# Nanobody substitutions against a CheW-like protein

The target is a CheW-like domain-containing protein from Roseobacteraceae, possibly a single domain of it. The binding site consists mostly of strands and adjoining loops, mixing hydrophobic and charged side chains.

Target sequence: MHDTQTESRTANRVEIVCFTVEDQDFSIEISHVLEIRGWTSTTTLPHAPDFVVGMMNLRGTVLPVVDLSLRLGFGKTEPGKRHVIIIAQIDHKIIGFLVDAVSDIITVDEAEMQATPDVSSSRTQAFIRGVHSLDDKLVRAIDVREVLPREAPLSA

Starting nanobody: QVQLQESGGGLVQTGGSLRLSCKASGRTSRLGSMAWSRQAPGKQREFVASINLRDGDTYYSGSVKGRFTVSRDNAKETVYLQMNDLKPEDSAVYYCAASLVSFDSDNFDRAKYWGRGTQVTVSS

Here is the predicted structure of the unmutated complex.
């Protein structure tokens, strides 16, 4: 990248974090992302939904970690050192999303986001805001509010 | 996007010291970790040292531990590699690397951004 100037000519230009789950591309708007870190073990939380891996301690802040693969209906993740946790803030909640890998941060035009195709599982579609068509791939934009636990654990 | 520029390489005698610098520019606020790798002719690139930009923790390969120190400036835009007690086997092109992911280990082979490298040559 030789030119650091981005084309900031419309209010519809936003930055997204691109990541993968089960070899499929997804995104979250960067405004929700606090940081991205490598997998770390969690403390199991009794009575939490099955897609909650557990609680993690991030420099004194305790927060739940969601297995995004399981949440989206793809199946349970077996976490390893190559997995990644995206730390997100949605309103007043801080939550971790366990994903397979993070690829990059890119700028997209929200006005060009397409509707979700009606050809896959309705469970997965419930968590998708739309689709970004980028070069030769499709990136499904996660609806961060829909993926949250309904009554997120308040403490471990 | 992030651009990385290494500097500080050169020729040094066995037992000498060098300090490498890596300046990051562009969207640096989201970087989680930075690292140094090296590649000698005919060999695969190998990990040297890394620093977690979120907590400042550092990690070293066994071949350099105790001789090399990775550090950063307060703005987190420049990372340094202080190389002491240099040996001929340290001769290589040294690359700066960066990742959006902050790692609590020396596993950095999935770094997204790479510099162009700086040559370090240690003479007998």
């Amino acid at each position: 990248m030789h030119d650091t100037q981005t084309e900031s000519r419309t209010a519809n230009r936003v930055e997204i974090v691109c990541f993968t789950v089960e070899d499929q591309d997804f995104s979250i708007e960067i405004s929700h992302v606090l940081e991205i870190r490598g997998w770390t073990s969690t403390t199991t939380l009794p009575h939490a939904p099955d897609f909650v891996v557990g609680m993690m301690n991030l420099r004194g802040t305790v927060l739940p970690v969601v297995d995004l693969s399981l949440r989206l209906g793809f199946g349970k993740t077996e976490p390893g050192k190559r997995h990644v946790i995206i730390i997100a803030q949605i309103d007043h909640k801080i939550i971790g999303f366990l994903v397979d890998a993070v690829s990059d941060i890119i700028t997209v035009d929200e006005a060009e986001m397409q509707a979700t195709p009606d050809v896959s599982s309705s469970r997965t579609q419930a968590f998708i805001r739309g689709v970004h068509s980028l070069d030769d791939k499709l990136v499904r934009a996660i609806d961060v509010r829909e993926v949250l636990p309904r009554e997120a654990p308040l403490s471990a | 996007q992030v651009q990385l520029q290494e500097s500080g390489g050169g020729l040094v005698q066995t037992g000498g010291s060098l300090r490498l610098s890596c300046k990051a520019s562009g969207r640096t606020s989201r970087l989680g970790s930075m690292a140094w790798s090296r590649q000698a002719p005919g060999k695969q690139r190998e990990f040297v040292a890394s620093i977690n930009l979120r907590d400042g923790d550092t990690y070293y390969s066994g071949s350099v531990k105790g001789r090399f120190t990775v550090s950063r400036d307060n703005a987190k835009e420049t990372v340094y590699l202080q190389m002491n007690d240099l040996k001929p086997e340290d001769s290589a092109v040294y690359y700066c690397a960066a990742s959006l992911v902050s790692f609590d280990s020396d596993n950095f082979d999935r770094a997204k951004y790479w510099g162009r490298g700086t040559q370090v040559t240690v003479s007998s």

All structures and effects here are computed, not measured, and each outcome reflects how a prediction rates the interface. Numbering is sequential along each chain. Each mutant is made from, and compared with, the parent sequence, meaning the best binder so far.

## Mutant 1: Leu104

The substitution is leucine in place of Asp104, a CDR3 residue that forms a salt bridge with target Arg37. It is predicted to be very damaging. No reliable binding pose emerges, perhaps because leucine cannot pair with the arginine's charge.

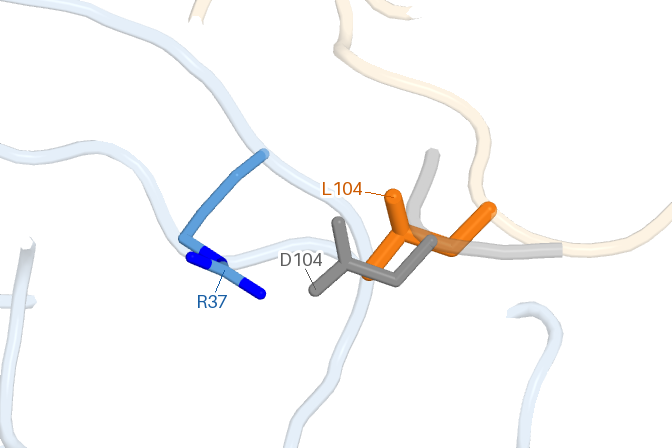
Leucine (orange) in place of binder Asp104 (gray), overlaid on the parent pose beside target Arg37 (blue). Here and below, any dashes link polar atoms that lie close in one sampled model; the text goes by what most predictions agree on, which may be fewer bonds.

## Mutant 2: His27 and Met102

This mutant has histidine in place of Arg27 (CDR1) and methionine in place of Ser102 (CDR3). Arg27 forms a salt bridge with target Glu15, while Ser102 makes backbone hydrogen bonds with target Ile36 and Gly38. Predicted affinity is lower. His27 has no lasting contact, and Met102 rests against target Glu35, keeping the backbone pairing with Ile36 but not Gly38. Either loss could be responsible.

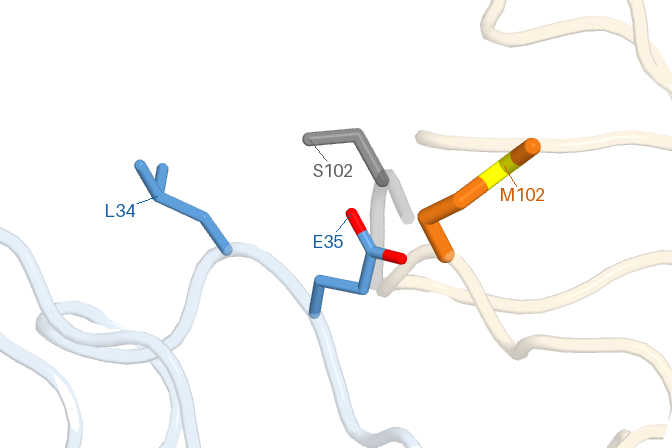
Methionine in place of binder Ser102, with the parent overlaid on the new pose near target Leu34 and Glu35.

## Mutant 3: Glu99 and Tyr112

CDR3 receives glutamate in place of Ser99, which has no stable target contact, and tyrosine in place of Lys112, which lies against target Ser103 and Asp104. The pair comes out far behind in the prediction. The binder cannot be placed confidently, so the cause is unclear.

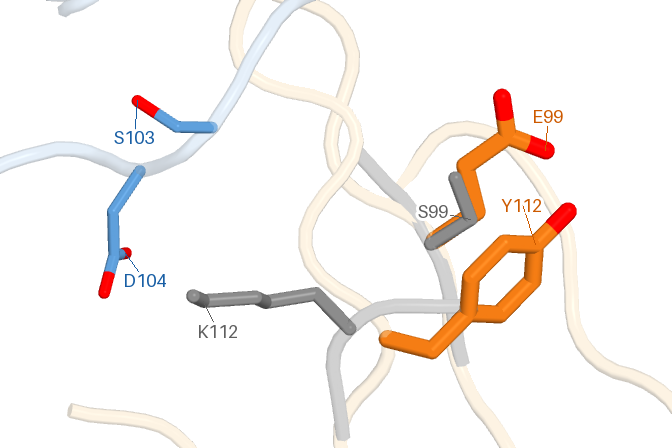
Binder substitutions Glu99 and Tyr112, overlaid on the parent pose near target Ser103 and Asp104.

## Mutant 4: His30

CDR1 takes histidine in place of Arg30, which touches target Ile30 and Ile105 and hydrogen-bonds to the backbone of Ile30 and Val33. The substitution is predicted to be advantageous and enters the parent sequence. His30 gives up the hydrogen bonds but still meets both isoleucines, suggesting that a compact ring suits this hydrophobic patch better than a long, charged chain.

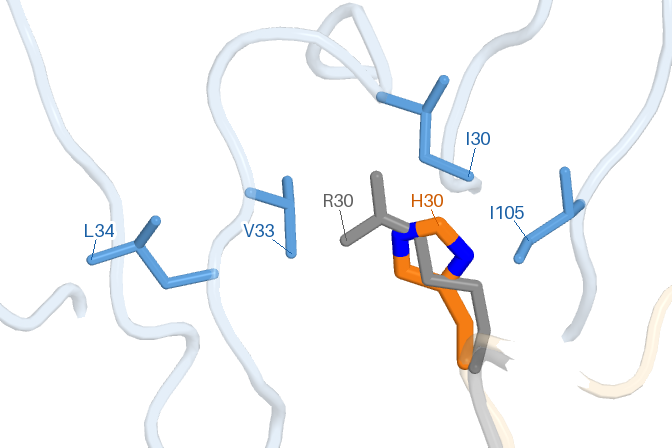
Histidine in place of binder Arg30, with target Ile30, Val33, Leu34 and Ile105.

## Mutant 5: Phe100

Here phenylalanine stands in place of Leu100, a CDR3 residue resting on target strand residues Asp104 and Ile105. This is predicted to destabilize the complex. The ring keeps the same partners, while binder Lys112 leaves target Asp104 and bonds to the backbone of Ser103. The extra bulk may fit poorly among these particular neighbors.

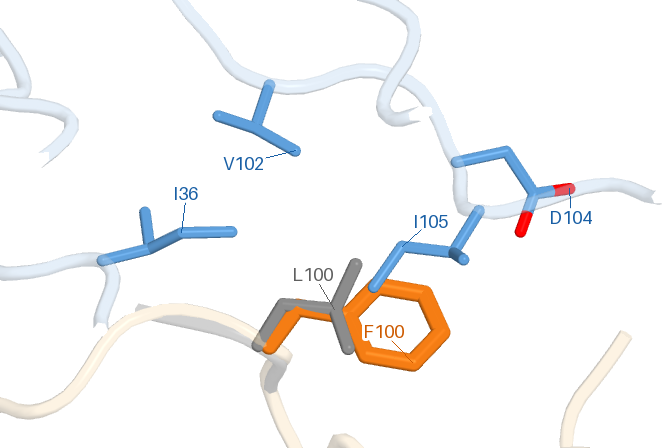
Phenylalanine in place of binder Leu100, with target Ile36, Val102, Asp104 and Ile105.

## Mutant 6: Tyr54, Trp101, Ser112 and Gly113

The substitutions are tyrosine in place of Arg54 (CDR2), tryptophan in place of Val101, serine in place of Lys112 and glycine in place of Tyr113 (all CDR3). Arg54 touches target Glu35, Val101 sits among target Ile36, Arg37 and Val84, and the others contact target Asp104. Predicted affinity is much lower, and no dependable pose remains. Tryptophan may be too large for valine's space, but its effect is not isolated.

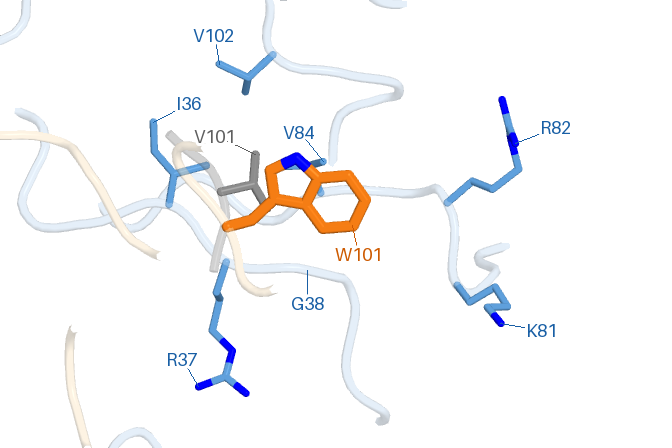
Tryptophan in place of binder Val101, overlaid on the parent pose near target Ile36, Arg37 and Val84.

## Mutant 7: Phe101, Ile102, Phe107 and Tyr110

CDR3 carries phenylalanine in place of Val101, isoleucine in place of Ser102, phenylalanine in place of Asn107 and tyrosine in place of Arg110. Val101 and Ser102 hold the target strand around Ile36, while Asn107 and Arg110 bond to the backbone of target Lys81 and Arg82, respectively. The set is predicted to be severely damaging. The pose is uncertain, with crowding and lost hydrogen bonds both plausible causes.

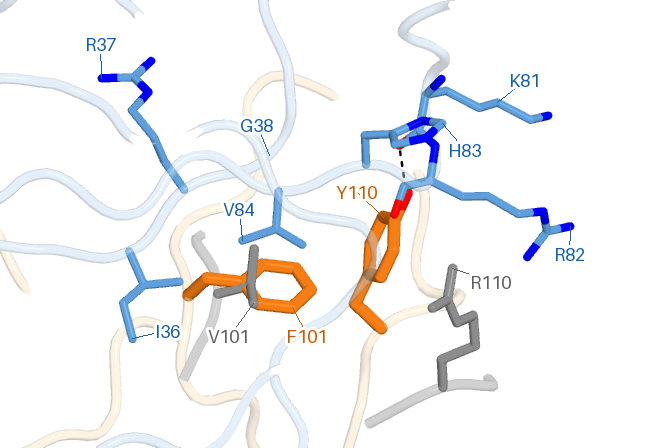
Binder substitutions Phe101 and Tyr110, with target Ile36 to Gly38 and Lys81 to Val84.

## Mutant 8: Ala100

Alanine in place of Leu100 shortens the side chain that meets target Asp104 and Ile105. The mutant falls far behind in the prediction. It has no convincing pose, which suggests that this position needs substantial hydrophobic surface.

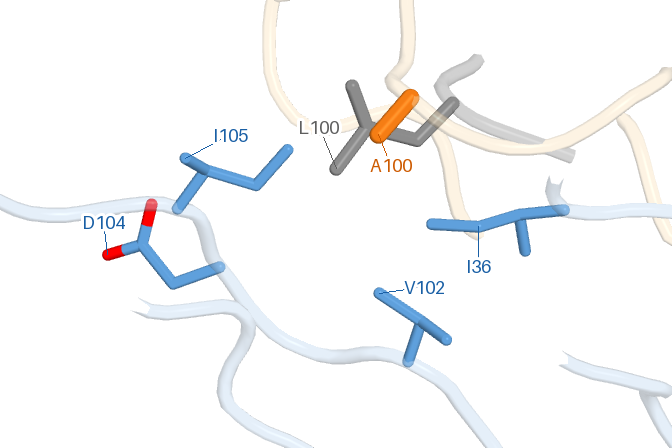
Alanine in place of binder Leu100, with target Ile36, Val102, Asp104 and Ile105.

## Mutant 9: Leu34, Phe52, Phe100 and His112

This mutant combines leucine in place of Met34 (CDR1), phenylalanine in place of Asn52 (CDR2), phenylalanine in place of Leu100 and histidine in place of Lys112. Met34 and Asn52 have no persistent target contact, Leu100 touches target Asp104 and Ile105, and Lys112 touches the same aspartate. The combination is predicted to stabilize the complex and becomes the parent sequence.

Phe100 now also reaches target Val102, and His112 bonds to that valine's backbone. Binder Leu34 and Phe52 make no regular contact. Elsewhere, His30 gains a hydrogen bond to target Glu15 and Arg54 to the backbone of target Leu34, while Tyr113 loses its bond to target Asp104. Since Phe100 alone is unfavorable, its value may depend on its companions, perhaps His112.

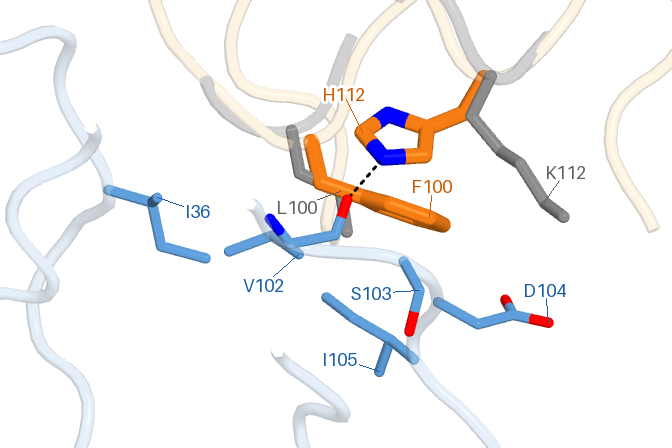
Binder substitutions Phe100 and His112, with target Ile36 and Val102 to Ile105.

## Mutant 10: Glu105

CDR3 takes glutamate in place of Ser105, which has no consistent target partner. Predicted affinity is far lower. Glu105 has no partner either, yet His30 loses target Glu15 and Val101 loses target Ile36. The effect may be indirect, through loop shape.

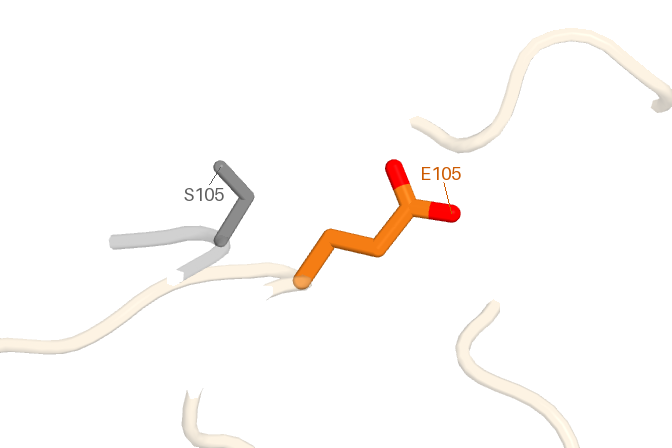
Glutamate in place of binder Ser105, with no target residue close enough to draw.

## Mutant 11: Trp101 and Leu103

The binder has tryptophan in place of Val101, which nestles among target Ile36, Arg37, Val84 and Val102, and leucine in place of Phe103, a CDR3 residue without stable target contact. Together they are predicted to destabilize the complex greatly. No trustworthy pose results. Crowding at position 101 is again plausible, though Leu103 may contribute.

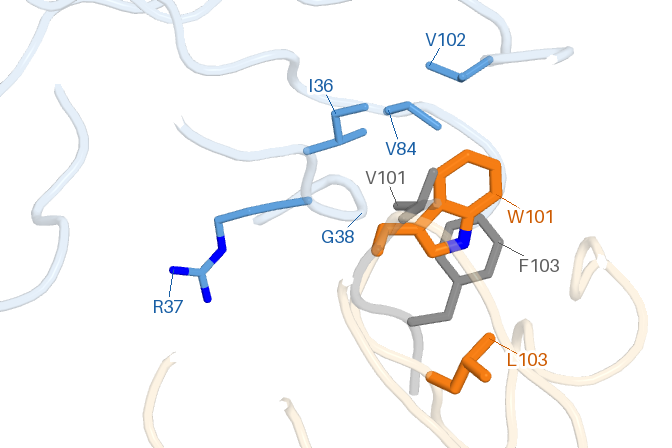
Binder substitutions Trp101 and Leu103, with target Ile36 to Gly38, Val84 and Val102.

## Mutant 12: Pro100, Gly106, Tyr107 and Tyr112

CDR3 receives proline in place of Phe100, glycine in place of Asp106, and tyrosine in place of both Asn107 and His112. Phe100 and His112 engage the target strand around Val102, while Asp106 and Asn107 meet the target loop around Lys81. In the prediction, this mutant comes out far behind. The pose shifts, and among the new residues only Tyr107 holds a contact, with target Val84. Losing hold of both strand and loop probably matters.

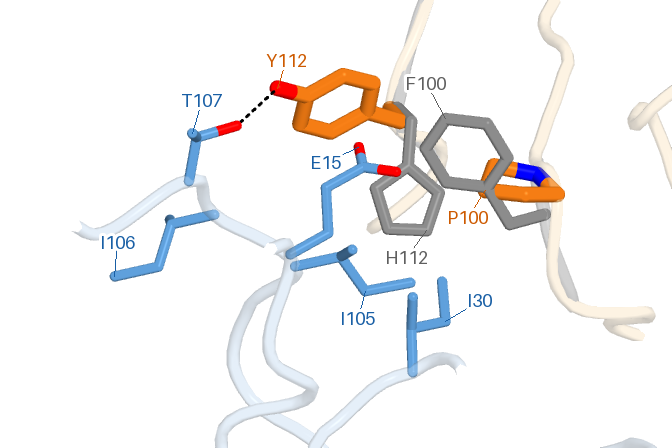
Binder substitutions Pro100 and Tyr112, with the parent overlaid on the new pose near target Glu15, Ile30 and Ile105 to Thr107.

## Mutant 13: Val103 and Glu105

This mutant pairs valine in place of Phe103 with glutamate in place of Ser105. Neither original residue consistently touches the target. Predicted affinity is higher, and both substitutions join the parent sequence.

The new residues also lack lasting contacts, but binder Phe52 now meets target Glu35 and Tyr59 bonds to target Arg37, while Asn107 releases target Lys81. Glu105 alone is very unfavorable in the same parent, so Val103 makes the difference in its presence, possibly by reshaping CDR3. Valine alone is untested.

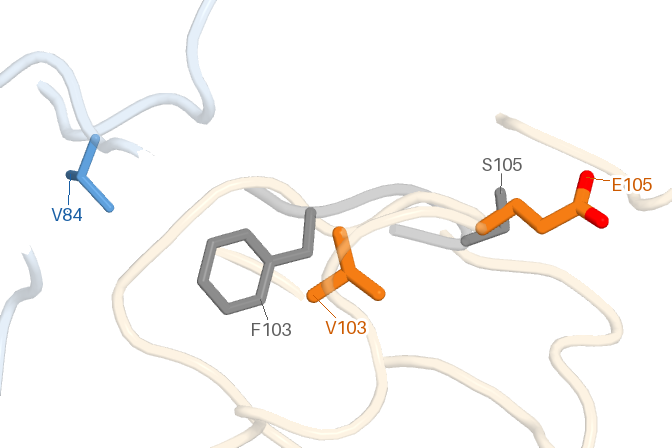
Binder substitutions Val103 and Glu105, with target Val84.

## Mutant 14: Glu55 and Tyr109

The substitutions are glutamate in place of Asp55 (CDR2) and tyrosine in place of Asp109 (CDR3). These aspartates form salt bridges with target Arg59 and Arg82, respectively. The pair is predicted to be highly damaging. Glu55 keeps its bridge, but Tyr109 only grazes Arg82, and the binder shifts, parting His30 from target Glu15 and Phe52 from target Glu35. The lost charge pair is the likelier cause, though neither substitution is tested alone.

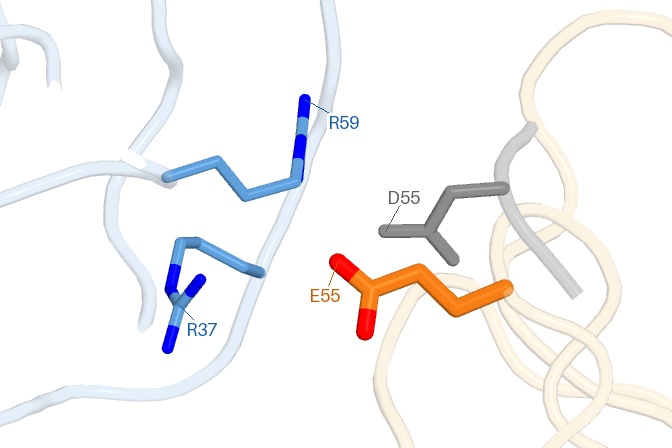
Glutamate in place of binder Asp55, with target Arg37 and Arg59.

## Mutant 15: Asn110 and Glu113

CDR3 has asparagine in place of Arg110 and glutamate in place of Tyr113. Arg110 lies against target Arg82 and bonds to its backbone despite their like charges, while Tyr113 just brushes target Asp104. Predicted affinity is much lower. Neither new residue holds the target, although binder Asp57 gains a salt bridge with target Arg37. Asparagine may be too short, and glutamate may be repelled by the target aspartate.

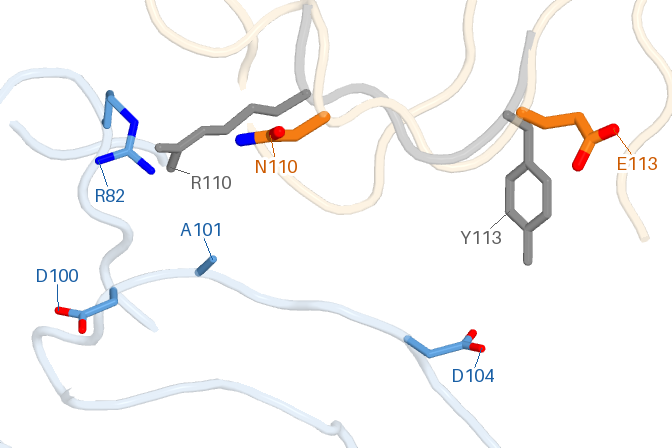
Binder substitutions Asn110 and Glu113, with target Arg82, Asp100, Ala101 and Asp104.

## The resulting design

Mutant 13 is the best overall and comes out far ahead of the starting nanobody in the prediction. It carries His30, Leu34, Phe52, Phe100, Val103, Glu105 and His112.

Final sequence: QVQLQESGGGLVQTGGSLRLSCKASGRTSHLGSLAWSRQAPGKQREFVASIFLRDGDTYYSGSVKGRFTVSRDNAKETVYLQMNDLKPEDSAVYYCAASFVSVDEDNFDRAHYWGRGTQVTVSS

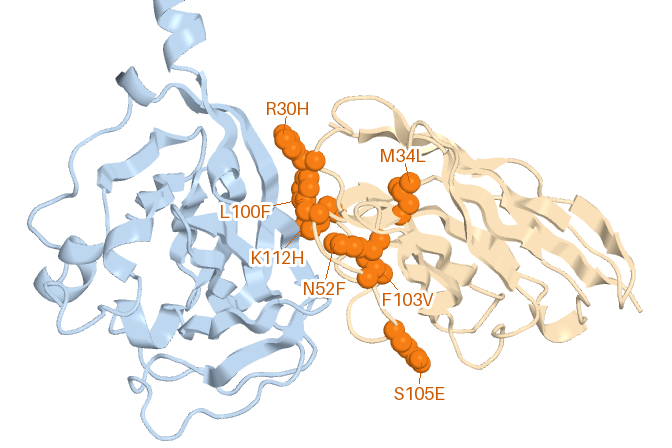
The final complex, with the target pale blue, the binder pale orange and side chains that differ from the start as orange spheres.

## What the target wants from a binder

The predictions favor a CDR3 that combines hydrophobic packing with hydrogen bonds to the target backbone. That means a sizable hydrophobic residue at binder position 100, a compact valine at 101, and serine at 102 beside target Ile36 and Gly38. Phenylalanine at 100 is favored only in a combination that includes His112, and histidine is preferred to arginine at position 30.

Around this core, the modelled interface pairs binder Asp55, Asp106 and Asp109 with target Arg59, Lys81 and Arg82, respectively, and binder Arg54 with target Glu35. Binder Arg110 reaches the backbone of target Arg82.

The predictions argue against alanine at binder position 100 and, at least in the starting design, leucine at 104. Combined mutants also suggest avoiding aromatics at 101 and keeping Asp109 and Arg110. Positions 103 and 105 matter without steadily touching the target and are best evaluated together.